Biochemist: The target is a VapC toxin family PIN domain ribonuclease from Gammaproteobacteria, with this sequence: MIYCDTSSLVKLYIIEEHSLWVRETFREQELVTSKVALPEMFSALSRRFDEGTLTESQLQVLKTNILSDWETFTVLDFEELRAAEMVLEHHLRGFDAVHLATALLLQERVEQPVPFSTFDSRLHHAAVAAGLQVLSPEKRPTG

The starting binder is an antibody Fv: VH: QVQLKQSDAELVKPGASVKISCKASGYTFTRSQIHWVKQKPEQGLDWIGYIFPAKGTAKYNEKFKDKVTLTADKSSSTASMHLNSLTSEDSAVYFCKRQLFFISYWGQGTTLTVSS VL: DILMTQSHKFMSTSVGDRVSITCKASQDIGIFVAWYQQKPGRSPKVLIYSAALRGTGVPDRFTGSGSGTDFTLTISNVQSEDLTDYFCQQDLLNPLTFGVGTKLELK

The two are predicted to dock like this:
């Protein structure tokens, strides 16, 4: 299983940098996320439509595909108090803190490591600091 | 290991109905769609539709919606396709496949022969 | 409905050759395409998904390329077991649709 934040899930639908890595990495995996991911994904689509990078036809297809796949994701509710603590401890935006808190709680409950996927730098660093295994594309060292 | 085992070949008379089953193992049955595909040698492959076992919701290709009913039984991890009012045009190999996003695993196929 | 067109029903090749099978979509489907191999009497086997990613256990001699409307399956160093049927499928929009297939034959 992999816990995925919205920045990772969006790459399944919008073809951009690392979309192939996401599709290969998530293959055959149970994908877990928070309930907040759905409105976040729709916000990402809405922004791209408003900016003119998606046509209305493309937007409707992507909305349909996300809603169909949503029934397949393992979608978790979240604990607002723990998420609030993550905001302060890691200087995160509210929904990023929801993702972090939800992933940590899942890992505690299943009593095994739960890989975490995000493409947000701040959330990535917070997840590492909190002790999660964070998945990312390999990059060559820069000198 | 993901496996889809389909029921045996069927020989049926025109006008009858038939049920083709697809038993899943090696994964959580309720977490992915089961799709159905019809194959005739001269006509290629036709997508029939899918069922999502968690909710029992099905989507159909418009050309099959009056011919086919898809069901799933969570307790036995079995998806089924019911075909009604059979004609010789329904003679084909029918496949079930598990679709998890962009990855699919196919059953072995079930040959249906509709003959008088 | 999205039409998937494979322009060649048959292609002749020899063992050790490199062959490319093409597929064209009637509209932009991004990378939402898969390639299948099917041997007579058998179920289809996924070779390529998401236009370019190999399925589990698929040899490196199979490569996929393309995006948008034009897609290619390339088989380098053709083996005797590769002389069979290949077809593409779009998985962007229902109803899902398939190419009619290309049969790869011994020259």
């Amino acid at each position: 299983m992999i816990y995925c934040d919205t920045s990772s899930l969006v790459k399944l639908y919008i073809i951009e940098e690392h979309s192939l890595w996401v599709r290969e990495t998530f293959r055959e995996q149970e994908l877990v996320t928070s309930k907040v991911a759905l409105p976040e994904m729709f916000s990402a689509l809405s922004r791209r439509f408003d900016e003119g990078t998606l046509t209305e036809s493309q937007l409707q297809v992507l909305k349909t595909n996300i809603l169909s796949d949503w029934e397949t994701f393992t979608v978790l509710d979240f604990e607002e108090l723990r998420a609030a603590e993550m905001v302060l401890e890691h200087h995160l935006r509210g929904f990023d803190a929801v993702h972090l808190a939800t992933a940590l709680l899942l890992q505690e409950r299943v009593e095994q490591p739960v890989p975490f996927s995000t493409f947000d730098s701040r959330l990535h660093h917070a997840a590492v600091a909190a002790g999660l295994q964070v998945l990312s594309p390999e990059k060559r060292p820069t000198g | 290991q993901v496996q889809l085992k389909q029921s045996d070949a069927e020989l049926v008379k025109p006008g009858a109905s038939v049920k083709i089953s697809c038993k899943a193992s090696g994964y959580t049955f309720t977490r992915s769609q089961i799709h159905w595909v019809k194959q005739k040698p001269e006509q290629g492959l036709d997508w029939i539709g899918y069922i999502f076992p968690a909710k029992g919701t099905a989507k159909y290709n418009e050309k099959f919606k009056d011919k086919v009913t898809l069901t799933a039984d969570k307790s036995s991890s079995t998806a089924s396709m019911h075909l009604n009012s059979l004609t010789s045009e329904d003679s084909a190999v029918y496949f079930c496949k598990r679709q998890l996003f962009f990855i699919s695993y196919w059953g072995q196929g079930t040959t249906l022969t509709v003959s008088s | 409905d999205i039409l998937m067109t494979q322009s060649h029903k048959f292609m002749s090749t020899s063992v050790g050759d490199r062959v490319s099978i093409t597929c064209k979509a009637s509209q932009d489907i991004g990378i939402f395409v898969a390639w299948y191999q099917q041997k007579p009497g058998r179920s289809p086997k996924v070779l390529i998904y998401s236009a370019a990613l190999r399925g589990t256990g698929v040899p490196d001699r199979f490569t996929g390329s393309g995006s948008g409307t034009d897609f290619t399956l390339t088989i380098s160093n053709v083996q005797s077991e590769d002389l069979t049927d290949y077809f593409c499928q779009q998985d962007l929009l229902n109803p899902l649709t398939f190419g009619v297939g290309t049969k790869l034959e011994l020259k």

Where does it sit?

Structural biologist: On a mostly helical surface. Numbering is sequential along each chain; binder residues carry VH or VL, and unprefixed residues are the target's. VH F101 lies against L31, D69, T72 and F73, and VH F102 against L12, R23 and R27. VL also gathers around those two arginines, while VH meets the acidic E28, E30 and E71. The structures are computed, and every effect on binding is a judgment from a prediction model's assessment of the interface, not a measurement.

Biochemist: What does VL G30F, in CDR-L1, do?

Structural biologist: Computed binding goes up, and this variant becomes the baseline. Glycine has no stable contact, whereas phenylalanine reaches I15, L54, Q58 and L62. Covering that largely hydrophobic patch probably explains the gain. Elsewhere, hydrogen bonds form from VH Y50 to E71 and VL D28 to Q58, while VH Q33 loses its bond to S68.

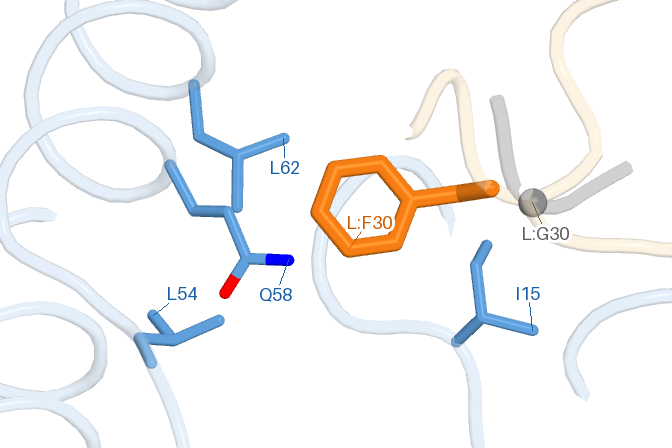
VL G30F beside I15, L54, Q58 and L62, with the old side chain gray, the new one orange and target residues blue. These views use one predicted model apiece and draw its polar contacts as dashes; the text counts only contacts that most of the models share.

Biochemist: And VH F102N, in CDR-H3?

Structural biologist: It is predicted to be strongly deleterious, so the baseline stays. The ring rests against L12, R23 and R27, but asparagine only grazes R23, and neighboring VH F101 loses contact with T72. This short polar side chain seems unable to reach far enough to make useful contacts of its own.

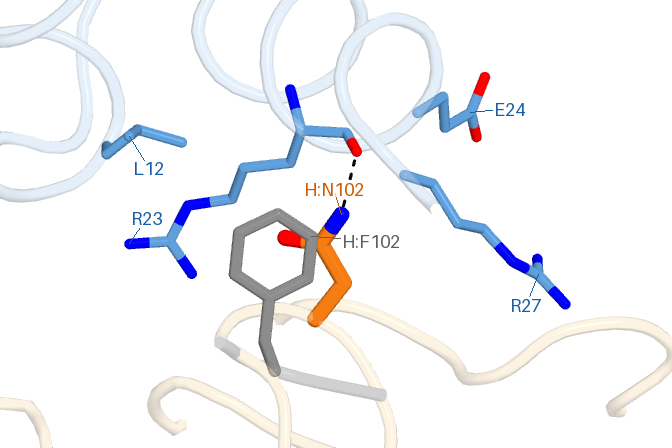
VH F102N with target L12, R23, E24 and R27.

Biochemist: How does VL L53E/D91Y fare?

Structural biologist: Computed binding goes down sharply, and neither replacement is kept. In the baseline, VL L53 nestles against L20, R23 and E24, while VL D91 just brushes N65. The variant cannot be placed reliably. Glutamate might be repelled by E24, or tyrosine might crowd CDR-L3, but their effects cannot be separated.

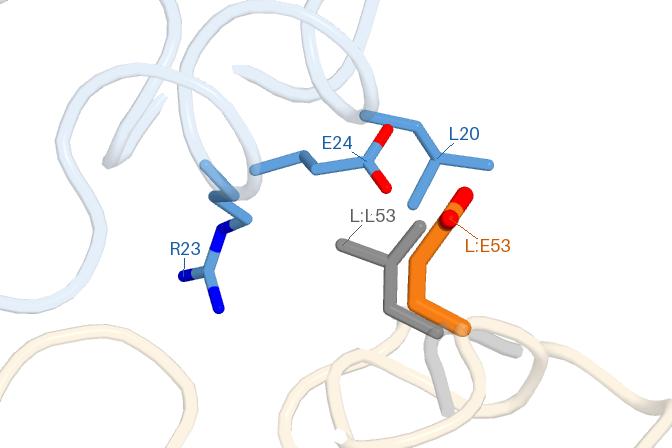
VL L53E laid onto the earlier design's pose, with target L20, R23 and E24.

Biochemist: What about VH Y50D with VL D28E/S50N?

Structural biologist: That is predicted to be highly deleterious and is dropped. All three original residues make hydrogen bonds: VH Y50 to E71, VL D28 to Q58 and VL S50 to R23. With no trustworthy pose, the new contacts are unknown, though an aspartate facing E71 could bring charge repulsion.

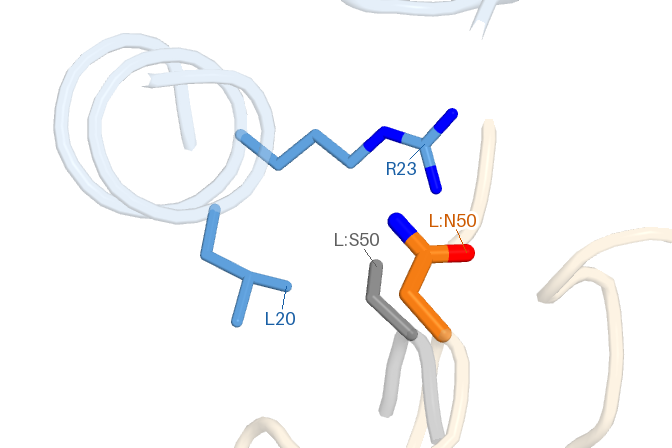
VL S50N with target L20 and R23.

Biochemist: And VH R31L/Y50V/F102S?

Structural biologist: Computed binding goes far down, leaving the baseline in place. These replacements remove the side chains that form a salt bridge with E30, a hydrogen bond to E71, and the packing against L12, R23 and R27. Any of those losses could matter, and the modelled complex is too uncertain to say which.

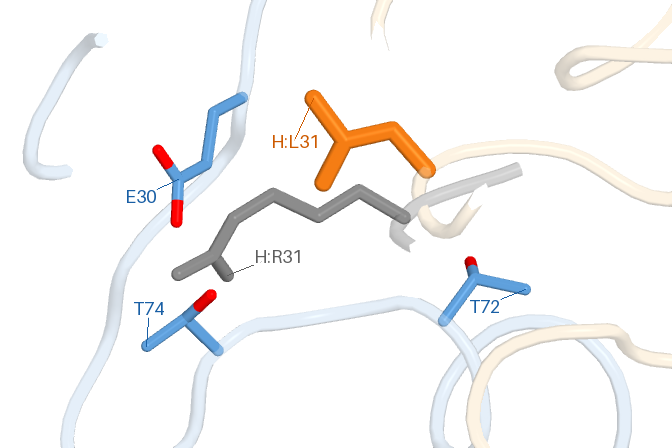
VH R31L with target E30, T72 and T74.

Biochemist: What happens with VL Y49F/S50N/L92Y?

Structural biologist: It is predicted to be severely deleterious and is set aside. In the baseline, framework residue VL Y49 hydrogen-bonds to R27, VL S50 bonds to R23, and VL L92 touches V61 while its backbone bonds to N65. No dependable pose emerges. Losing the hydroxyls beside both arginines is a plausible cause, but no replacement is isolated.

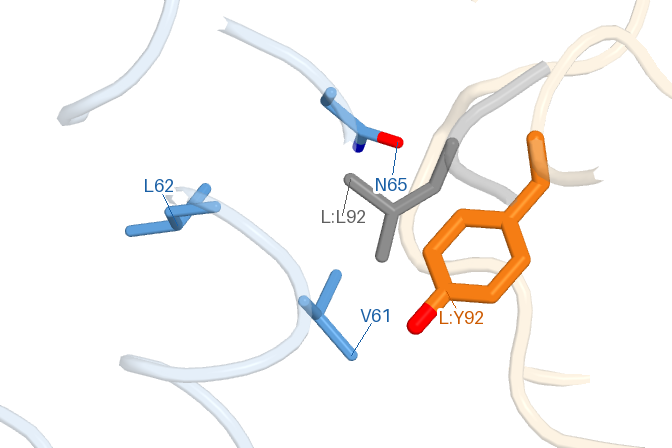
VL L92Y with target V61, L62 and N65.

Biochemist: What about VL D28T?

Structural biologist: Computed binding is about the same, so aspartate stays. Threonine leans on Q58 instead of hydrogen-bonding to it, and the bond from VH Y50 to E71 also disappears. Neither bond appears essential here.

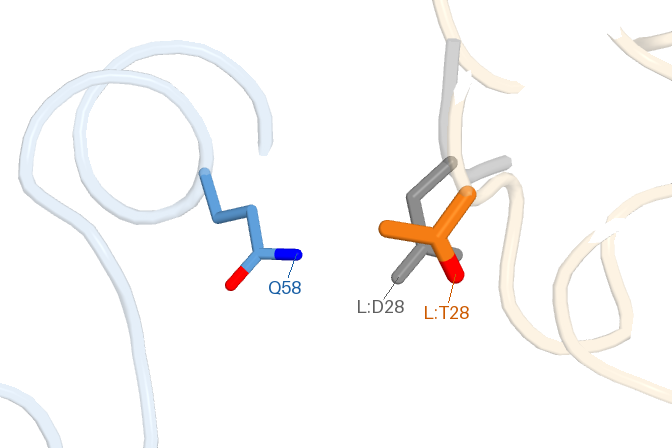
VL D28T with target Q58.

Biochemist: How does VH R31K/F101P come out?

Structural biologist: The pair is predicted to be beneficial and becomes the baseline. Lysine preserves the packing and salt bridge with E30. Proline gives up the ring's contacts with L31, T72 and F73 and only skims D69. Meanwhile, VH Q33 gains T72, VH F102 gains F26, and VH Y105 loses its packing against E28. The contacts do not readily explain the improvement; proline may favor a useful CDR-H3 shape, but lysine could also contribute.

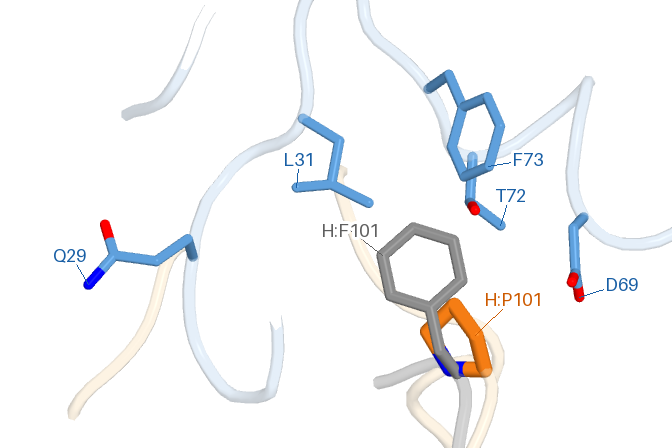
VH F101P with target Q29, L31, D69, T72 and F73.

Biochemist: And VL T56S/N94W?

Structural biologist: It is predicted to be neutral and is not carried forward. VL T56 hydrogen-bonds to R27 in this baseline, whereas serine hardly reaches it. Tryptophan turns a glancing contact with S68 into real packing, and VH Y105 settles against E28 again. The gains and loss may cancel.

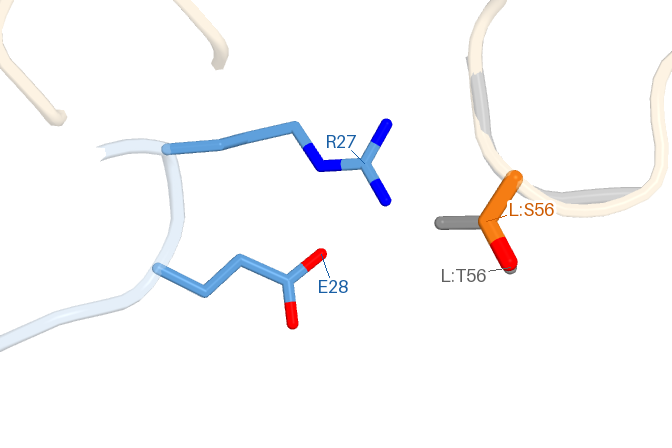
VL T56S with target R27 and E28.

Biochemist: What does VL L53A/T56S/L93I do?

Structural biologist: Computed binding goes down steeply, so the baseline holds. Alanine retains little of leucine's contact with L20, R23 and E24. Serine bonds to E28 where threonine bonds to R27, and isoleucine only grazes V61 where VL L93 covers V61 and T64. VH contacts with E30, E71 and T72 also thin out. Lost leucine packing is a likely cause, although neither position can be blamed alone.

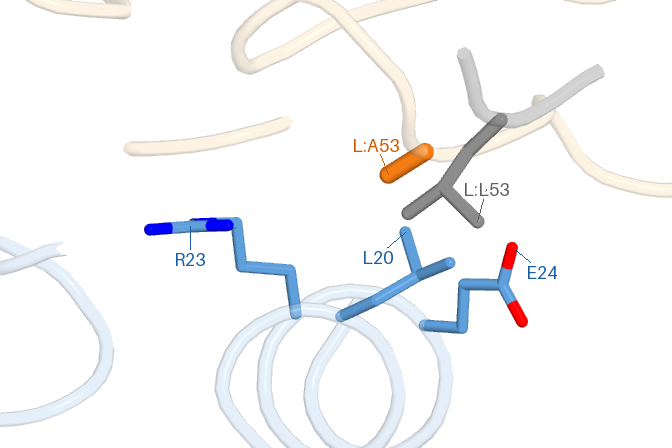
VL L53A with target L20, R23 and E24.

Biochemist: What about VH F52Y/T57D/F102Q?

Structural biologist: Computed binding is essentially unchanged, and the baseline stays. Tyrosine keeps the packing against E71 and T72 and adds a bond to the E71 backbone, but aspartate puts a like charge near E71, and the salt bridge from VH K31 to E30 goes. Glutamine loses L12, F26 and R27 yet lies along R23 and bonds to its backbone. Being longer than asparagine may help it, though the accompanying replacements and different baseline cloud that comparison.

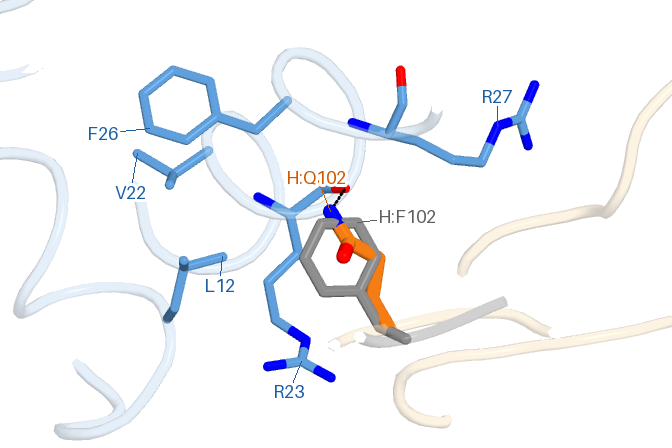
VH F102Q with target L12, V22, R23, F26 and R27.

Biochemist: And VL D91G?

Structural biologist: It is predicted to be strongly deleterious and is discarded. The aspartate has only a faint contact with N65, yet with glycine the complex has no reliable arrangement. Target contacts do not explain this. The aspartate may support the shape of CDR-L3 or neighboring loops.

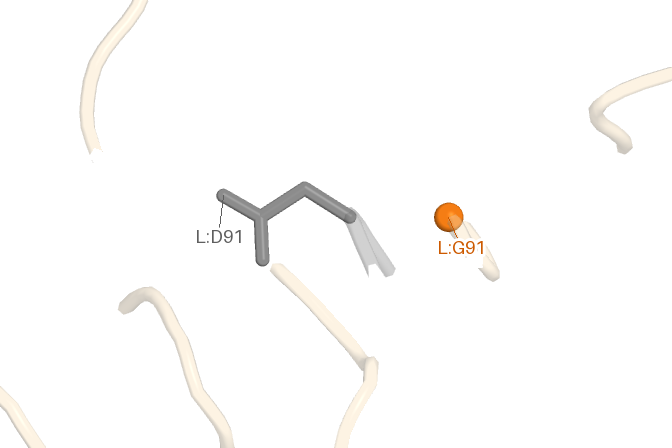
VL D91G, with no target residue close enough to be drawn.

Biochemist: How about VH P101V with VL D91R/L93M?

Structural biologist: Computed binding goes down a long way, and nothing is retained. Valine packs more fully against D69 than proline does, arginine finds no lasting target partner, and methionine keeps V61 but loses T64. VH Q33 also trades E71 and T72 for S68. The outcome fits a structural need for VL D91, without proving it.

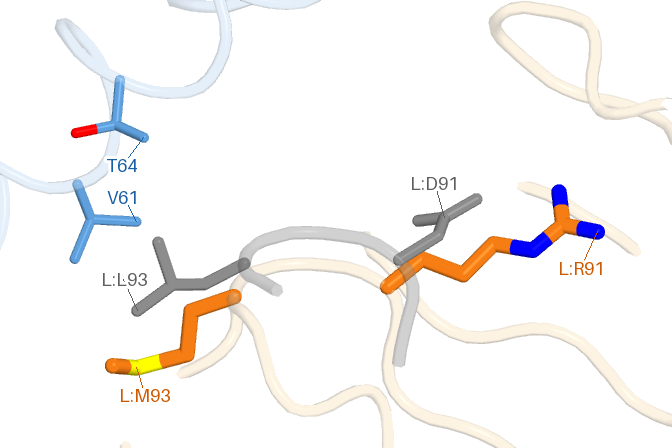
VL D91R/L93M with target V61 and T64.

Biochemist: What comes of VH I34M/K55S/T57S?

Structural biologist: The set is predicted to be neutral and is not adopted. VH position 34 has no persistent target contact with either side chain, and the two CDR-H2 serines give up only marginal contacts with E71. There seems to be little to lose at these positions in this baseline.

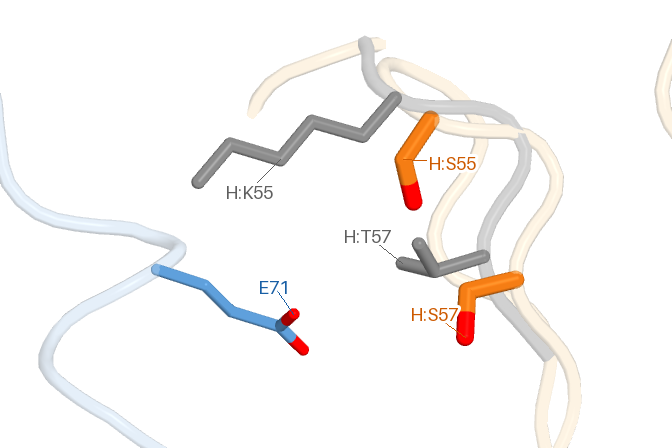
VH K55S/T57S with target E71.

Biochemist: And VH Y50F/Y105I with VL L92Y?

Structural biologist: Computed binding stays roughly level, so the baseline is unchanged. The VH replacements remove hydrogen bonds to E71 and E28. VL Y92 keeps the V61 contact and backbone bond to N65, though it no longer packs against N65. A salt bridge from VH K55 to E71 appears as that from VH K31 to E30 vanishes. These polar contacts look exchangeable, and VL L92Y now seems a less likely cause of the drop with VL Y49F/S50N/L92Y.

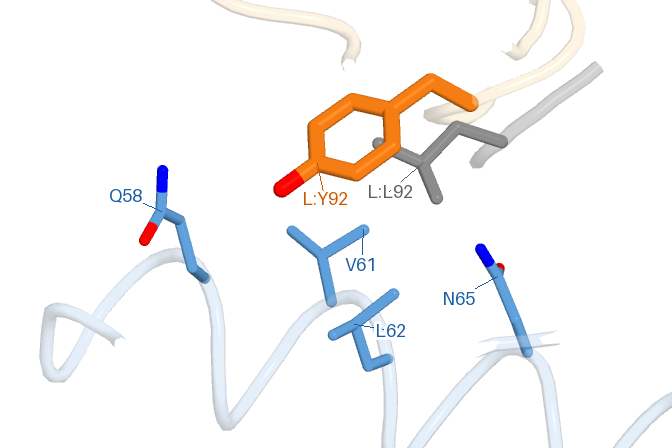
VL L92Y with target Q58, V61, L62 and N65.

Biochemist: What does VL R54L, in CDR-L2, do?

Structural biologist: It is predicted to be neutral, and arginine remains. Both residues hydrogen-bond to R27 through their backbone, which is probably why the side chain matters little.

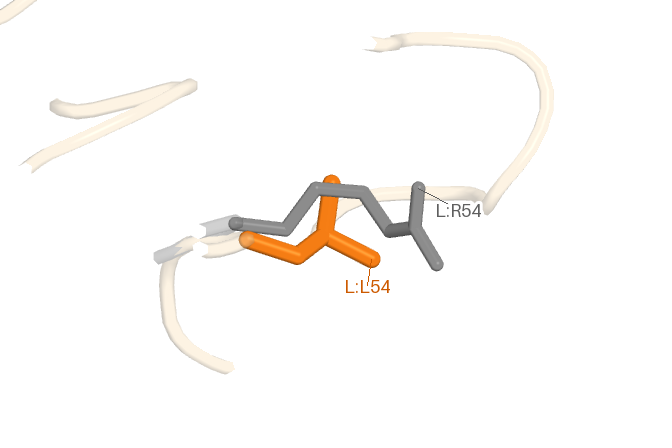
VL R54L, with no target residue near enough to be drawn.

Biochemist: How does VH P101R/I103S with VL V33L fare?

Structural biologist: Computed binding goes up, and all three enter the baseline. Where proline only skims D69, VH R101 forms a salt bridge with it, lies against R27, L31 and F73, and hydrogen-bonds to both the side chain and backbone of T72. Its own backbone pairs with that of E28. Arginine's long stem and charged tip seem well suited to this partly hydrophobic, partly acidic patch.

VH S103 keeps isoleucine's contact with R27 and adds packing and a hydrogen bond with E28. VL position 33 has no stable target contact before or after. R27 gains a bond to the VH F102 backbone but loses those to VL Y49 and VL R54. The arginine makes the most conspicuous change, though the credit belongs to the combination.

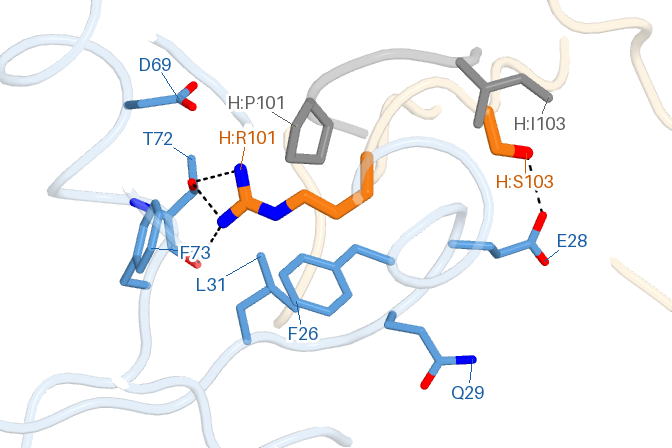
VH P101R/I103S, with the old binder laid onto the new pose, beside target F26, E28, Q29, L31, D69, T72 and F73.

Biochemist: Which design is best overall?

Structural biologist: That one, carrying VH R31K/F101R/I103S and VL G30F/V33L relative to the start. Its computed binding is far better than the starting design's, and its interface is predicted with confidence.

Its sequence is: VH: QVQLKQSDAELVKPGASVKISCKASGYTFTKSQIHWVKQKPEQGLDWIGYIFPAKGTAKYNEKFKDKVTLTADKSSSTASMHLNSLTSEDSAVYFCKRQLRFSSYWGQGTTLTVSS VL: DILMTQSHKFMSTSVGDRVSITCKASQDIFIFLAWYQQKPGRSPKVLIYSAALRGTGVPDRFTGSGSGTDFTLTISNVQSEDLTDYFCQQDLLNPLTFGVGTKLELK

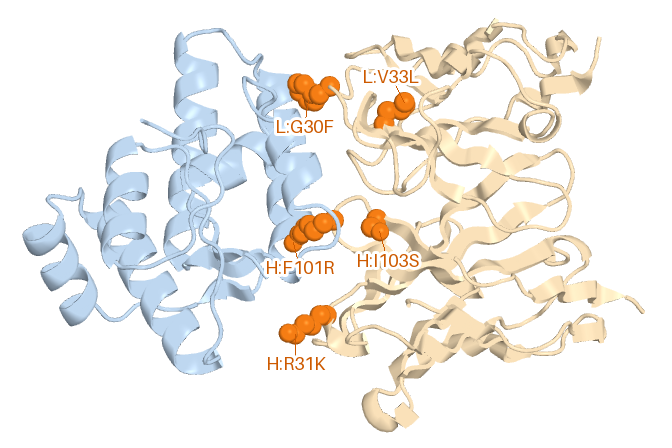
The whole final complex, with the target pale blue, the binder pale orange and side chains that differ from the start as orange spheres.

Biochemist: So what does this target want from a binder?

Structural biologist: The predictions favor hydrophobic cover on its helices: phenylalanine at VL 30 against Q58 and L62, the one gain traced to a single replacement, and leucines at VL 53 by L20 and VL 93 by V61. Around R23 and R27, they favor keeping VL Y49, VL S50 and a side chain at VH 102 long enough to pack, with phenylalanine retained and glutamine tolerated in one combination. Toward the acidic residues, the best model presents positive or hydrogen-bonding groups: VH R101 to D69, VH K31 to E30 and VH S103 to E28.

There appears to be latitude at VL 28, VL 54, VL 92 and in CDR-H2. The predictions argue against short polar residues at VH 102 and, from combined replacements only, against shrinking VL L53, making it acidic, or putting asparagine at VL 50. They also favor leaving VL D91 alone: it scarcely meets the target, yet computed binding falls sharply in every variant that replaces it.